User: The target is a CheY chemotaxis protein or CheY-like receiver domain from Kordiimonas.

Target sequence: MQTKKIDFSKLNALIAMSNDQLGRSVWHFLRDQGIGSCMMVTSAKDAVARMQANRFNLYFVDYDLPEFGGVDFIKFLRLCDGDIAEAFAVMVIPSPDKEKVMAARDGGCHEILGLPLTAKLLMTRMTHMIGNPKPFIRAATYIGPCRRREVVRIYHGTDRRNRSRLVNA

Starting minibinder: MSERHRPMTPEERRALIRRAIREHDLTETEKFILYFLLKDPLVGMTREEAKEFFGPPNDEAVDRVYDLLDE

Every structure and binding outcome here is predicted rather than measured.

The binder's Thr29 hydrogen-bonds to target Gln52. Does Thr29→Arg enhance binding?

Model: No, it reduces predicted binding. No reliable bound arrangement emerges, so the reason is a guess: a long, charged side chain may fit poorly here.

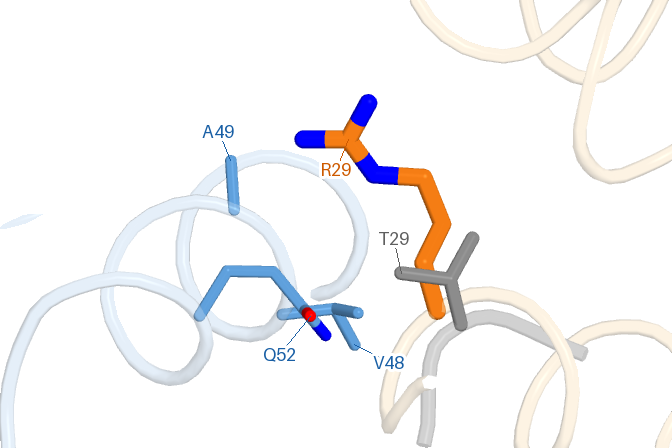
Thr29→Arg near target Val48, Ala49 and Gln52, with the old side chain gray, the new one orange and target residues blue. Only one of the repeated predictions is pictured each time, with dashes for its possible hydrogen bonds; the discussion ignores those that don't recur across predictions.

User: Binder Ile21 rests against target Leu79. Binder Phe53 contacts target Glu67 and hydrogen-bonds through its backbone to target Lys45, which binder Phe54 grazes. What would you expect from Ile21→Ala, Phe53→Tyr and Phe54→Asp?

Model: Expect weaker binding, likely. The binder's placement is uncertain. Losing hydrophobic bulk could hurt its fold or its interface, but no single mutation can be blamed.

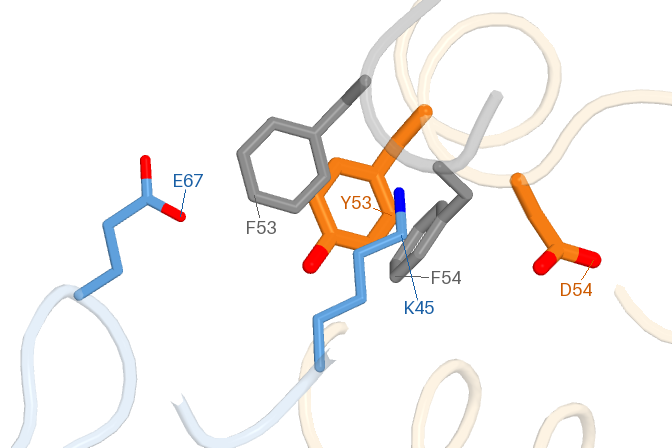
Phe53→Tyr and Phe54→Asp beside target Lys45 and Glu67.

User: Binder Ile17 brushes target Leu79, while binder Lys31 hydrogen-bonds to that leucine's backbone and forms a salt bridge with target Asp81. Is combining Ile17→Thr, Lys31→Arg and Phe53→Met a downgrade from the parent sequence?

Model: Yes, a predicted downgrade, with no dependable complex to inspect. Arginine keeps the charge, so its different shape, or altered packing at the other positions, may be responsible.

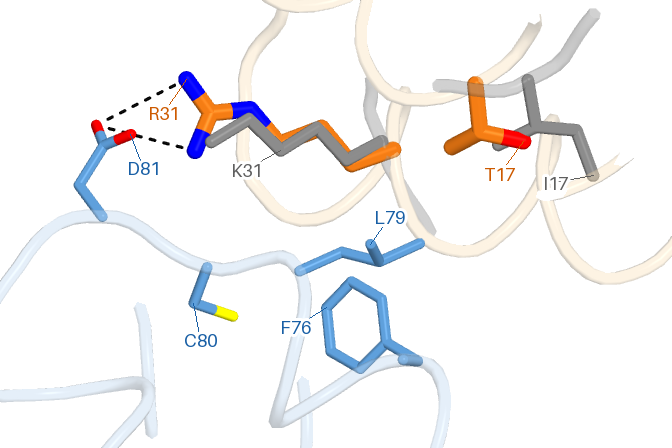
Lys31→Arg and Ile17→Thr with target Phe76, Leu79, Cys80 and Asp81.

User: Binder Arg18 hydrogen-bonds to the backbone of target Ala140. Binder Tyr35 lies against target Phe68, Asp72, Lys75 and Leu79, hydrogen-bonding to the aspartate. Do Arg18→Asp, Tyr35→Ile and Phe54→Glu together enhance binding?

Model: No, modelled binding falls, and the new contacts are unclear. One possible contributor is that isoleucine offers neither tyrosine's broad ring nor its hydroxyl.

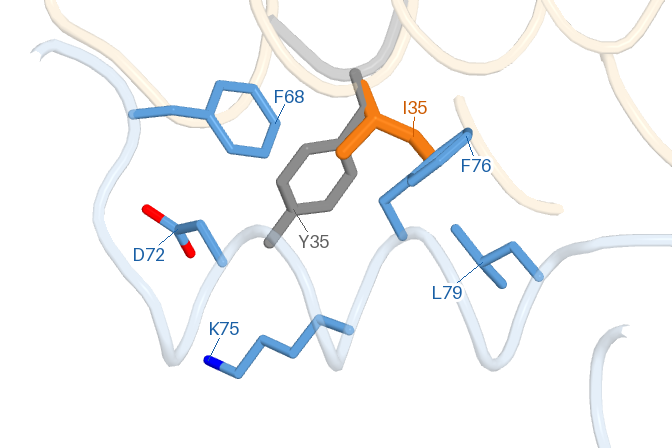
Tyr35→Ile laid onto the parent's pose, with target Phe68, Asp72, Lys75 and Leu79.

User: Phe32, in the binder's third helix, nestles among target Ala44, Lys45, Val48, Phe68 and Phe76. What should Phe32→Met do?

Model: Expect weaker binding, probably. This candidate finds no convincing position on the target. Flexible methionine may fill this largely hydrophobic pocket less snugly than a ring.

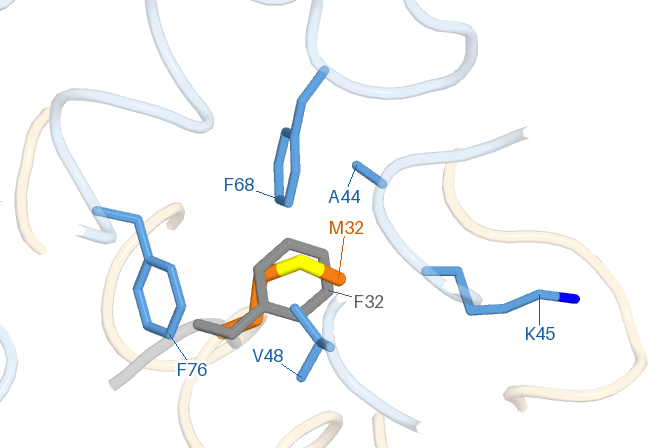
Phe32→Met among target Ala44, Lys45, Val48, Phe68 and Phe76.

User: One helical turn along, binder Phe36 leans on target Phe68. Should Phe36→Met count as a downgrade?

Model: Yes, a computed downgrade. The bound geometry is unresolved, but the result suggests that contact between these aromatic rings matters.

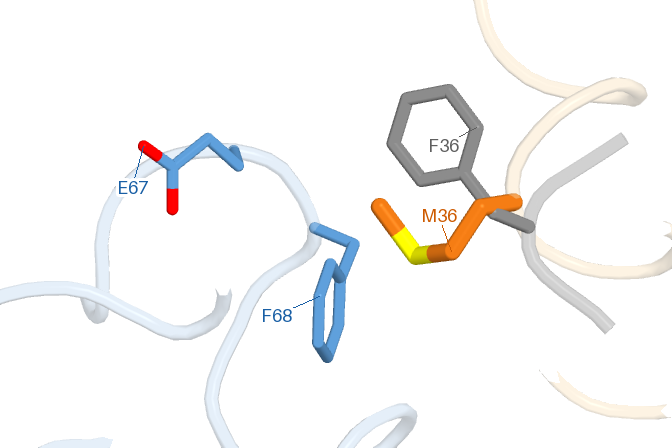
Phe36→Met beside target Glu67 and Phe68.

User: Binder Glu28 touches target Cys80 and Ile84. Lys39, in a binder loop, contacts target Phe68 and forms a salt bridge with target Asp72. Does a candidate with Glu28→Gln, Lys31→Glu and Lys39→Phe bind better?

Model: No, it is predicted to bind worse, and cannot be placed reliably. Reversing the charge at binder position 31 could repel target Asp81, though that effect is not isolated.

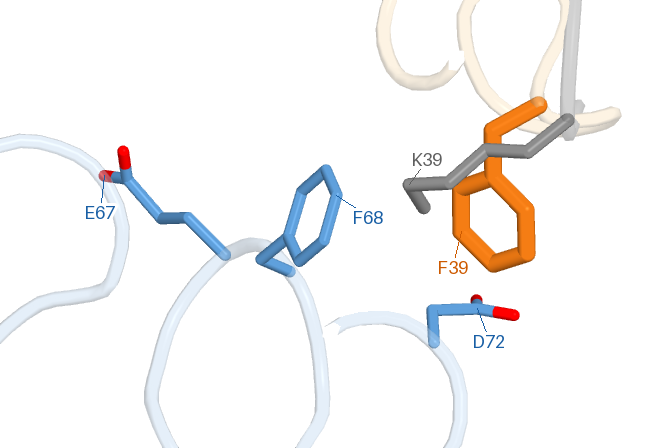
Lys39→Phe overlaid on the parent's pose, near target Glu67, Phe68 and Asp72.

User: What would you expect from Ile17→Phe, Arg18→Gln and Phe32→Met, where the old residues meet the target's Leu79, Ala140 and hydrophobic pocket, respectively?

Model: Expect roughly unchanged binding, so the parent sequence stays. Binder Phe17 reaches target Phe76 and Leu79, binder Gln18 also meets that leucine, and binder Met32 keeps the pocket contacts except target Ala44. Binder Lys31 gains target Phe76, while binder Ile21 and Tyr35 lose target Leu79 and Phe68, respectively. Since Phe32→Met alone fares worse, the added packing may compensate for it.

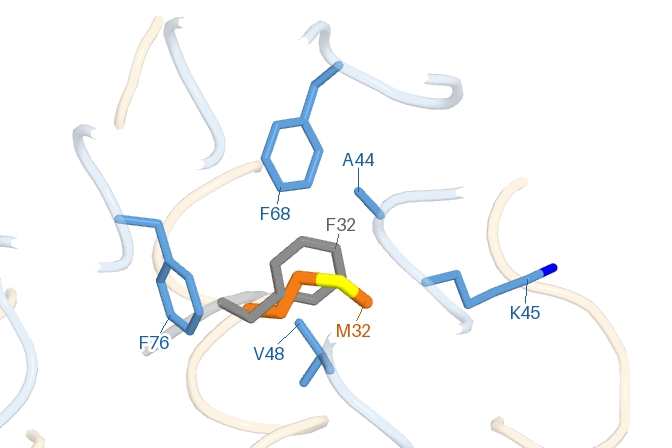
Phe32→Met with target Ala44, Lys45, Val48, Phe68 and Phe76.

User: Is Lys39→His, replacing the binder lysine paired with target Asp72, a downgrade?

Model: Yes, the prediction is a downgrade, without a trustworthy complex. Histidine's rigid, mostly neutral ring may give up the salt bridge without fitting well in return.

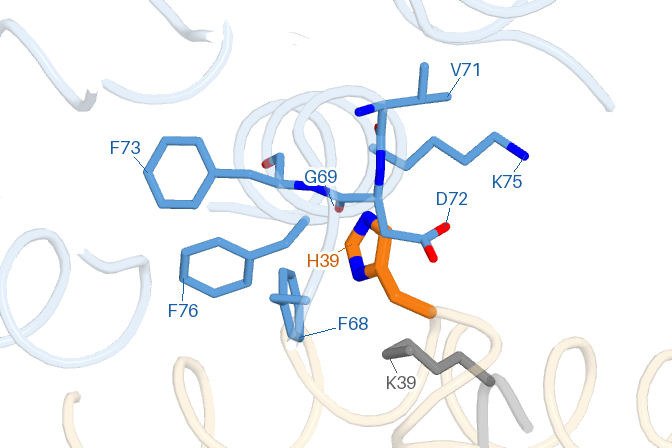
Lys39→His laid onto the parent's pose, near target Phe68, Asp72 and Lys75.

User: Binder Phe32 and Tyr35 both touch target Phe68, whereas binder Asn58, in a loop, has no steady partner. Do Phe32→Ile, Tyr35→Gln and Asn58→Tyr enhance binding?

Model: No, they reduce predicted binding and leave the interface undefined. Removing both central rings plausibly costs too much packing.

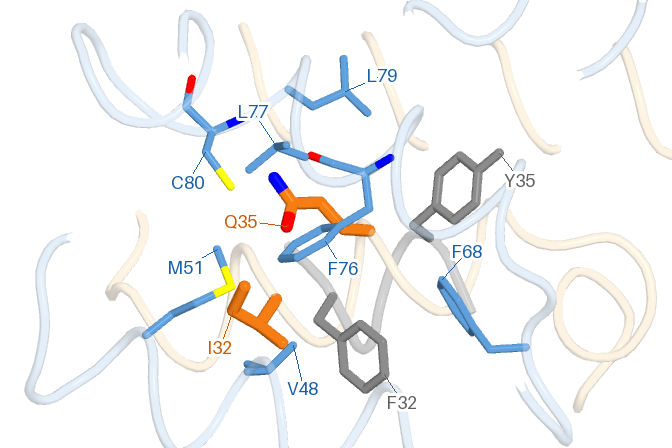
Phe32→Ile and Tyr35→Gln overlaid on the parent's pose, with target Val48, Phe68, Phe76 and Leu79.

User: Back at the lysine facing target Phe68 and Asp72, what would Lys39→Arg do?

Model: Expect about the same binding, so it is not carried forward. Binder Arg39 keeps the salt bridge and hydrogen-bonds to the backbone of target Phe68. Either long, positive side chain seems able to serve here.

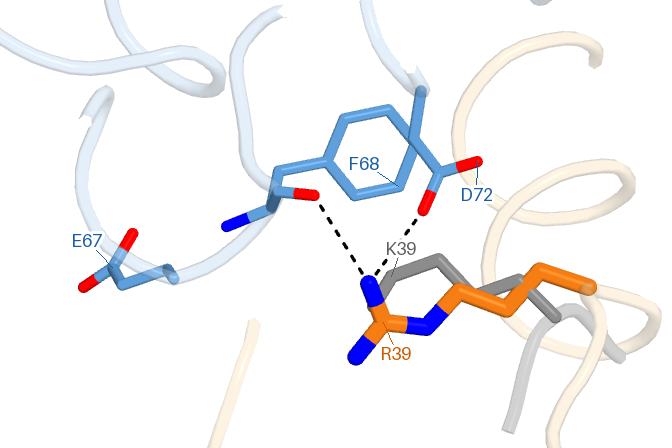
Lys39→Arg beside target Glu67, Phe68 and Asp72.

User: Arg18→Met, Thr29→Phe and Phe54→Asp replace residues touching target Ala140, Gln52 and, lightly, Lys45. Is this candidate a downgrade?

Model: Yes, a modelled downgrade, with no clear binding mode. Lost hydrogen bonds, crowding by the new ring or a disturbed binder fold could each contribute.

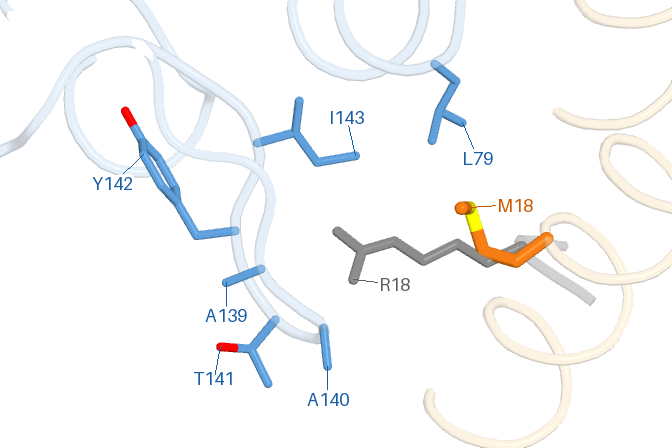
Arg18→Met near target Leu79, Ala140 and Tyr142.

User: Do Arg18→Glu, Tyr35→Glu and Lys39→Arg enhance binding? The first site contacts target Ala140, and the others both contact target Phe68 and Asp72.

Model: No, computed binding weakens, and the contacts cannot be read with confidence. Lys39→Arg is tolerated alone, which points to the glutamates. Binder Glu35 may put a negative charge beside target Asp72 while sacrificing the ring.

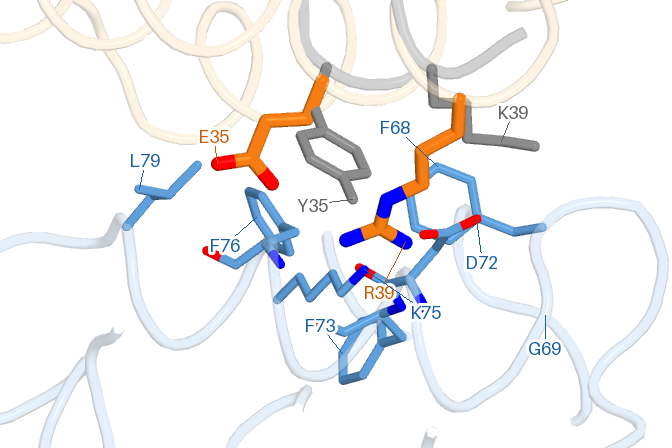
Tyr35→Glu and Lys39→Arg laid onto the parent's pose, with target Phe68, Asp72, Lys75 and Leu79.

User: Glu28, in the binder's third helix, sits against target Cys80 and Ile84. What would you expect from Glu28→Leu?

Model: Expect much stronger binding, and this becomes the parent sequence. Binder Leu28 settles against target Val48, Met51, Gln52 and Phe76, and binder Arg18 gains contact with target Leu79. Leucine probably suits this mostly nonpolar patch, where burying a charge would be costly.

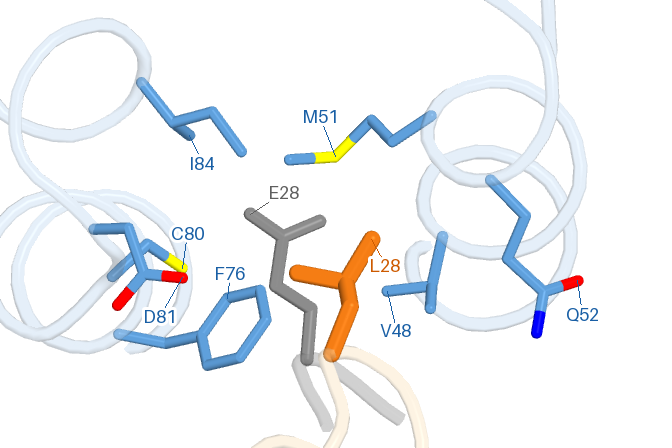
Glu28→Leu among target Val48, Met51, Gln52, Phe76, Cys80 and Ile84.

User: Binder Thr29 bonds to target Gln52, while binder Ala20 and Leu42 make no lasting target contact. Is adding Ala20→Ile, Thr29→Leu and Leu42→His a downgrade?

Model: No, a predicted upgrade, and all three are kept. Binder Leu29 only grazes target Val48 and Gln52, binder Ile20 and His42 have no steady target partners, and binder Arg18 loses target Leu79. These contacts do not explain the gain.

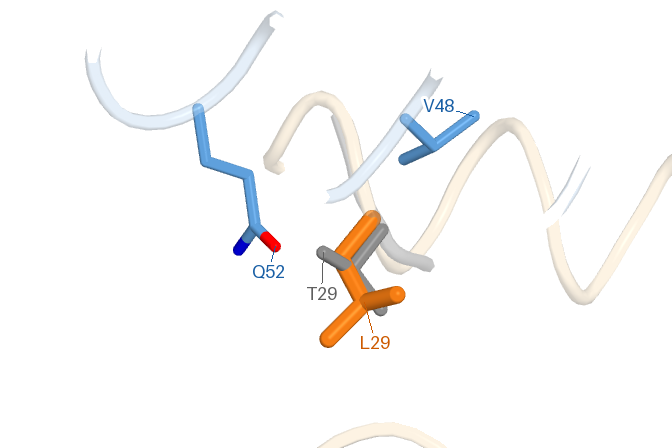
Thr29→Leu beside target Val48 and Gln52.

User: In this parent sequence, binder Lys39 lies against target Phe68 and Asp72, hydrogen-bonding to the former's backbone and pairing with the latter's charge. Binder Pro7 and Glu71 have no regular target contact. Do Pro7→Asp, Lys39→Thr and Glu71→Arg enhance binding?

Model: Yes, they enhance predicted binding and are carried forward. Binder Thr39 touches target Phe68, the salt bridge is gone, and binder His42 now hydrogen-bonds to the backbone of target Glu67. A smaller residue may let the loop settle differently, though no one mutation can take the credit.

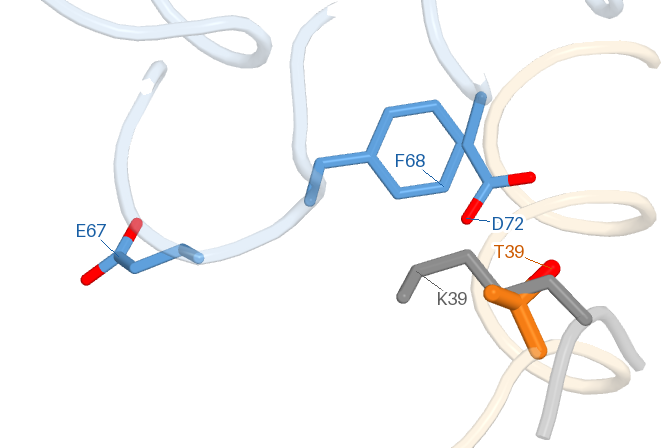
Lys39→Thr near target Glu67, Phe68 and Asp72.

User: Which candidate ranks best overall?

Model: This last one, predicted to bind far better than the start. It carries Pro7→Asp, Ala20→Ile, Glu28→Leu, Thr29→Leu, Lys39→Thr, Leu42→His and Glu71→Arg.

Final sequence: MSERHRDMTPEERRALIRRIIREHDLTLLEKFILYFLLTDPHVGMTREEAKEFFGPPNDEAVDRVYDLLDR

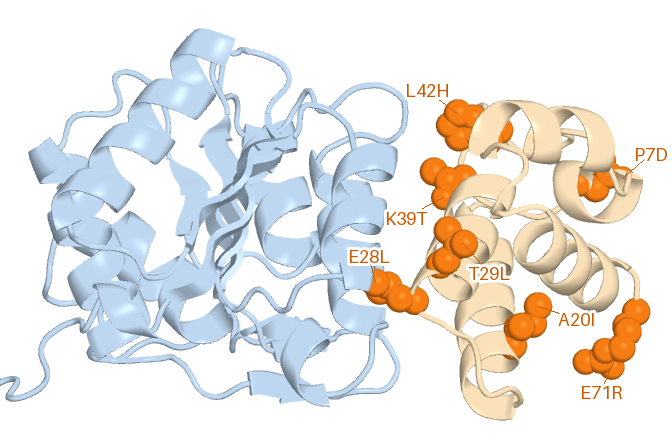
The final complex, with the target pale blue, the binder pale orange and side chains that differ from the start as orange spheres.

User: What does this target want from a binder?

Model: The predictions favor a hydrophobic helix face covering target Val48, Met51, Phe68, Phe76 and Leu79. On the binder, that means leucine at 28, the clearest single gain, phenylalanines at 32 and 36, and probably tyrosine at 35, which also hydrogen-bonds to target Asp72.

Around that core, the confidently modelled final interface places binder Ile21 on target Leu79, binder Phe53 against target Lys45 and Glu67, and the binder's positive Lys31 opposite target Asp81. Binder His42 bonds to the target's Glu67 backbone. Binder position 39 accepts lysine, arginine or, alongside other mutations, threonine, so its salt bridge appears dispensable.

The predictions disfavor lone swaps to methionine at binder position 32 or 36, arginine at 29 or histidine at 39. Acidic residues at binder positions 18, 31, 35 and 54 also look unfavorable, though that evidence comes only from combined mutations.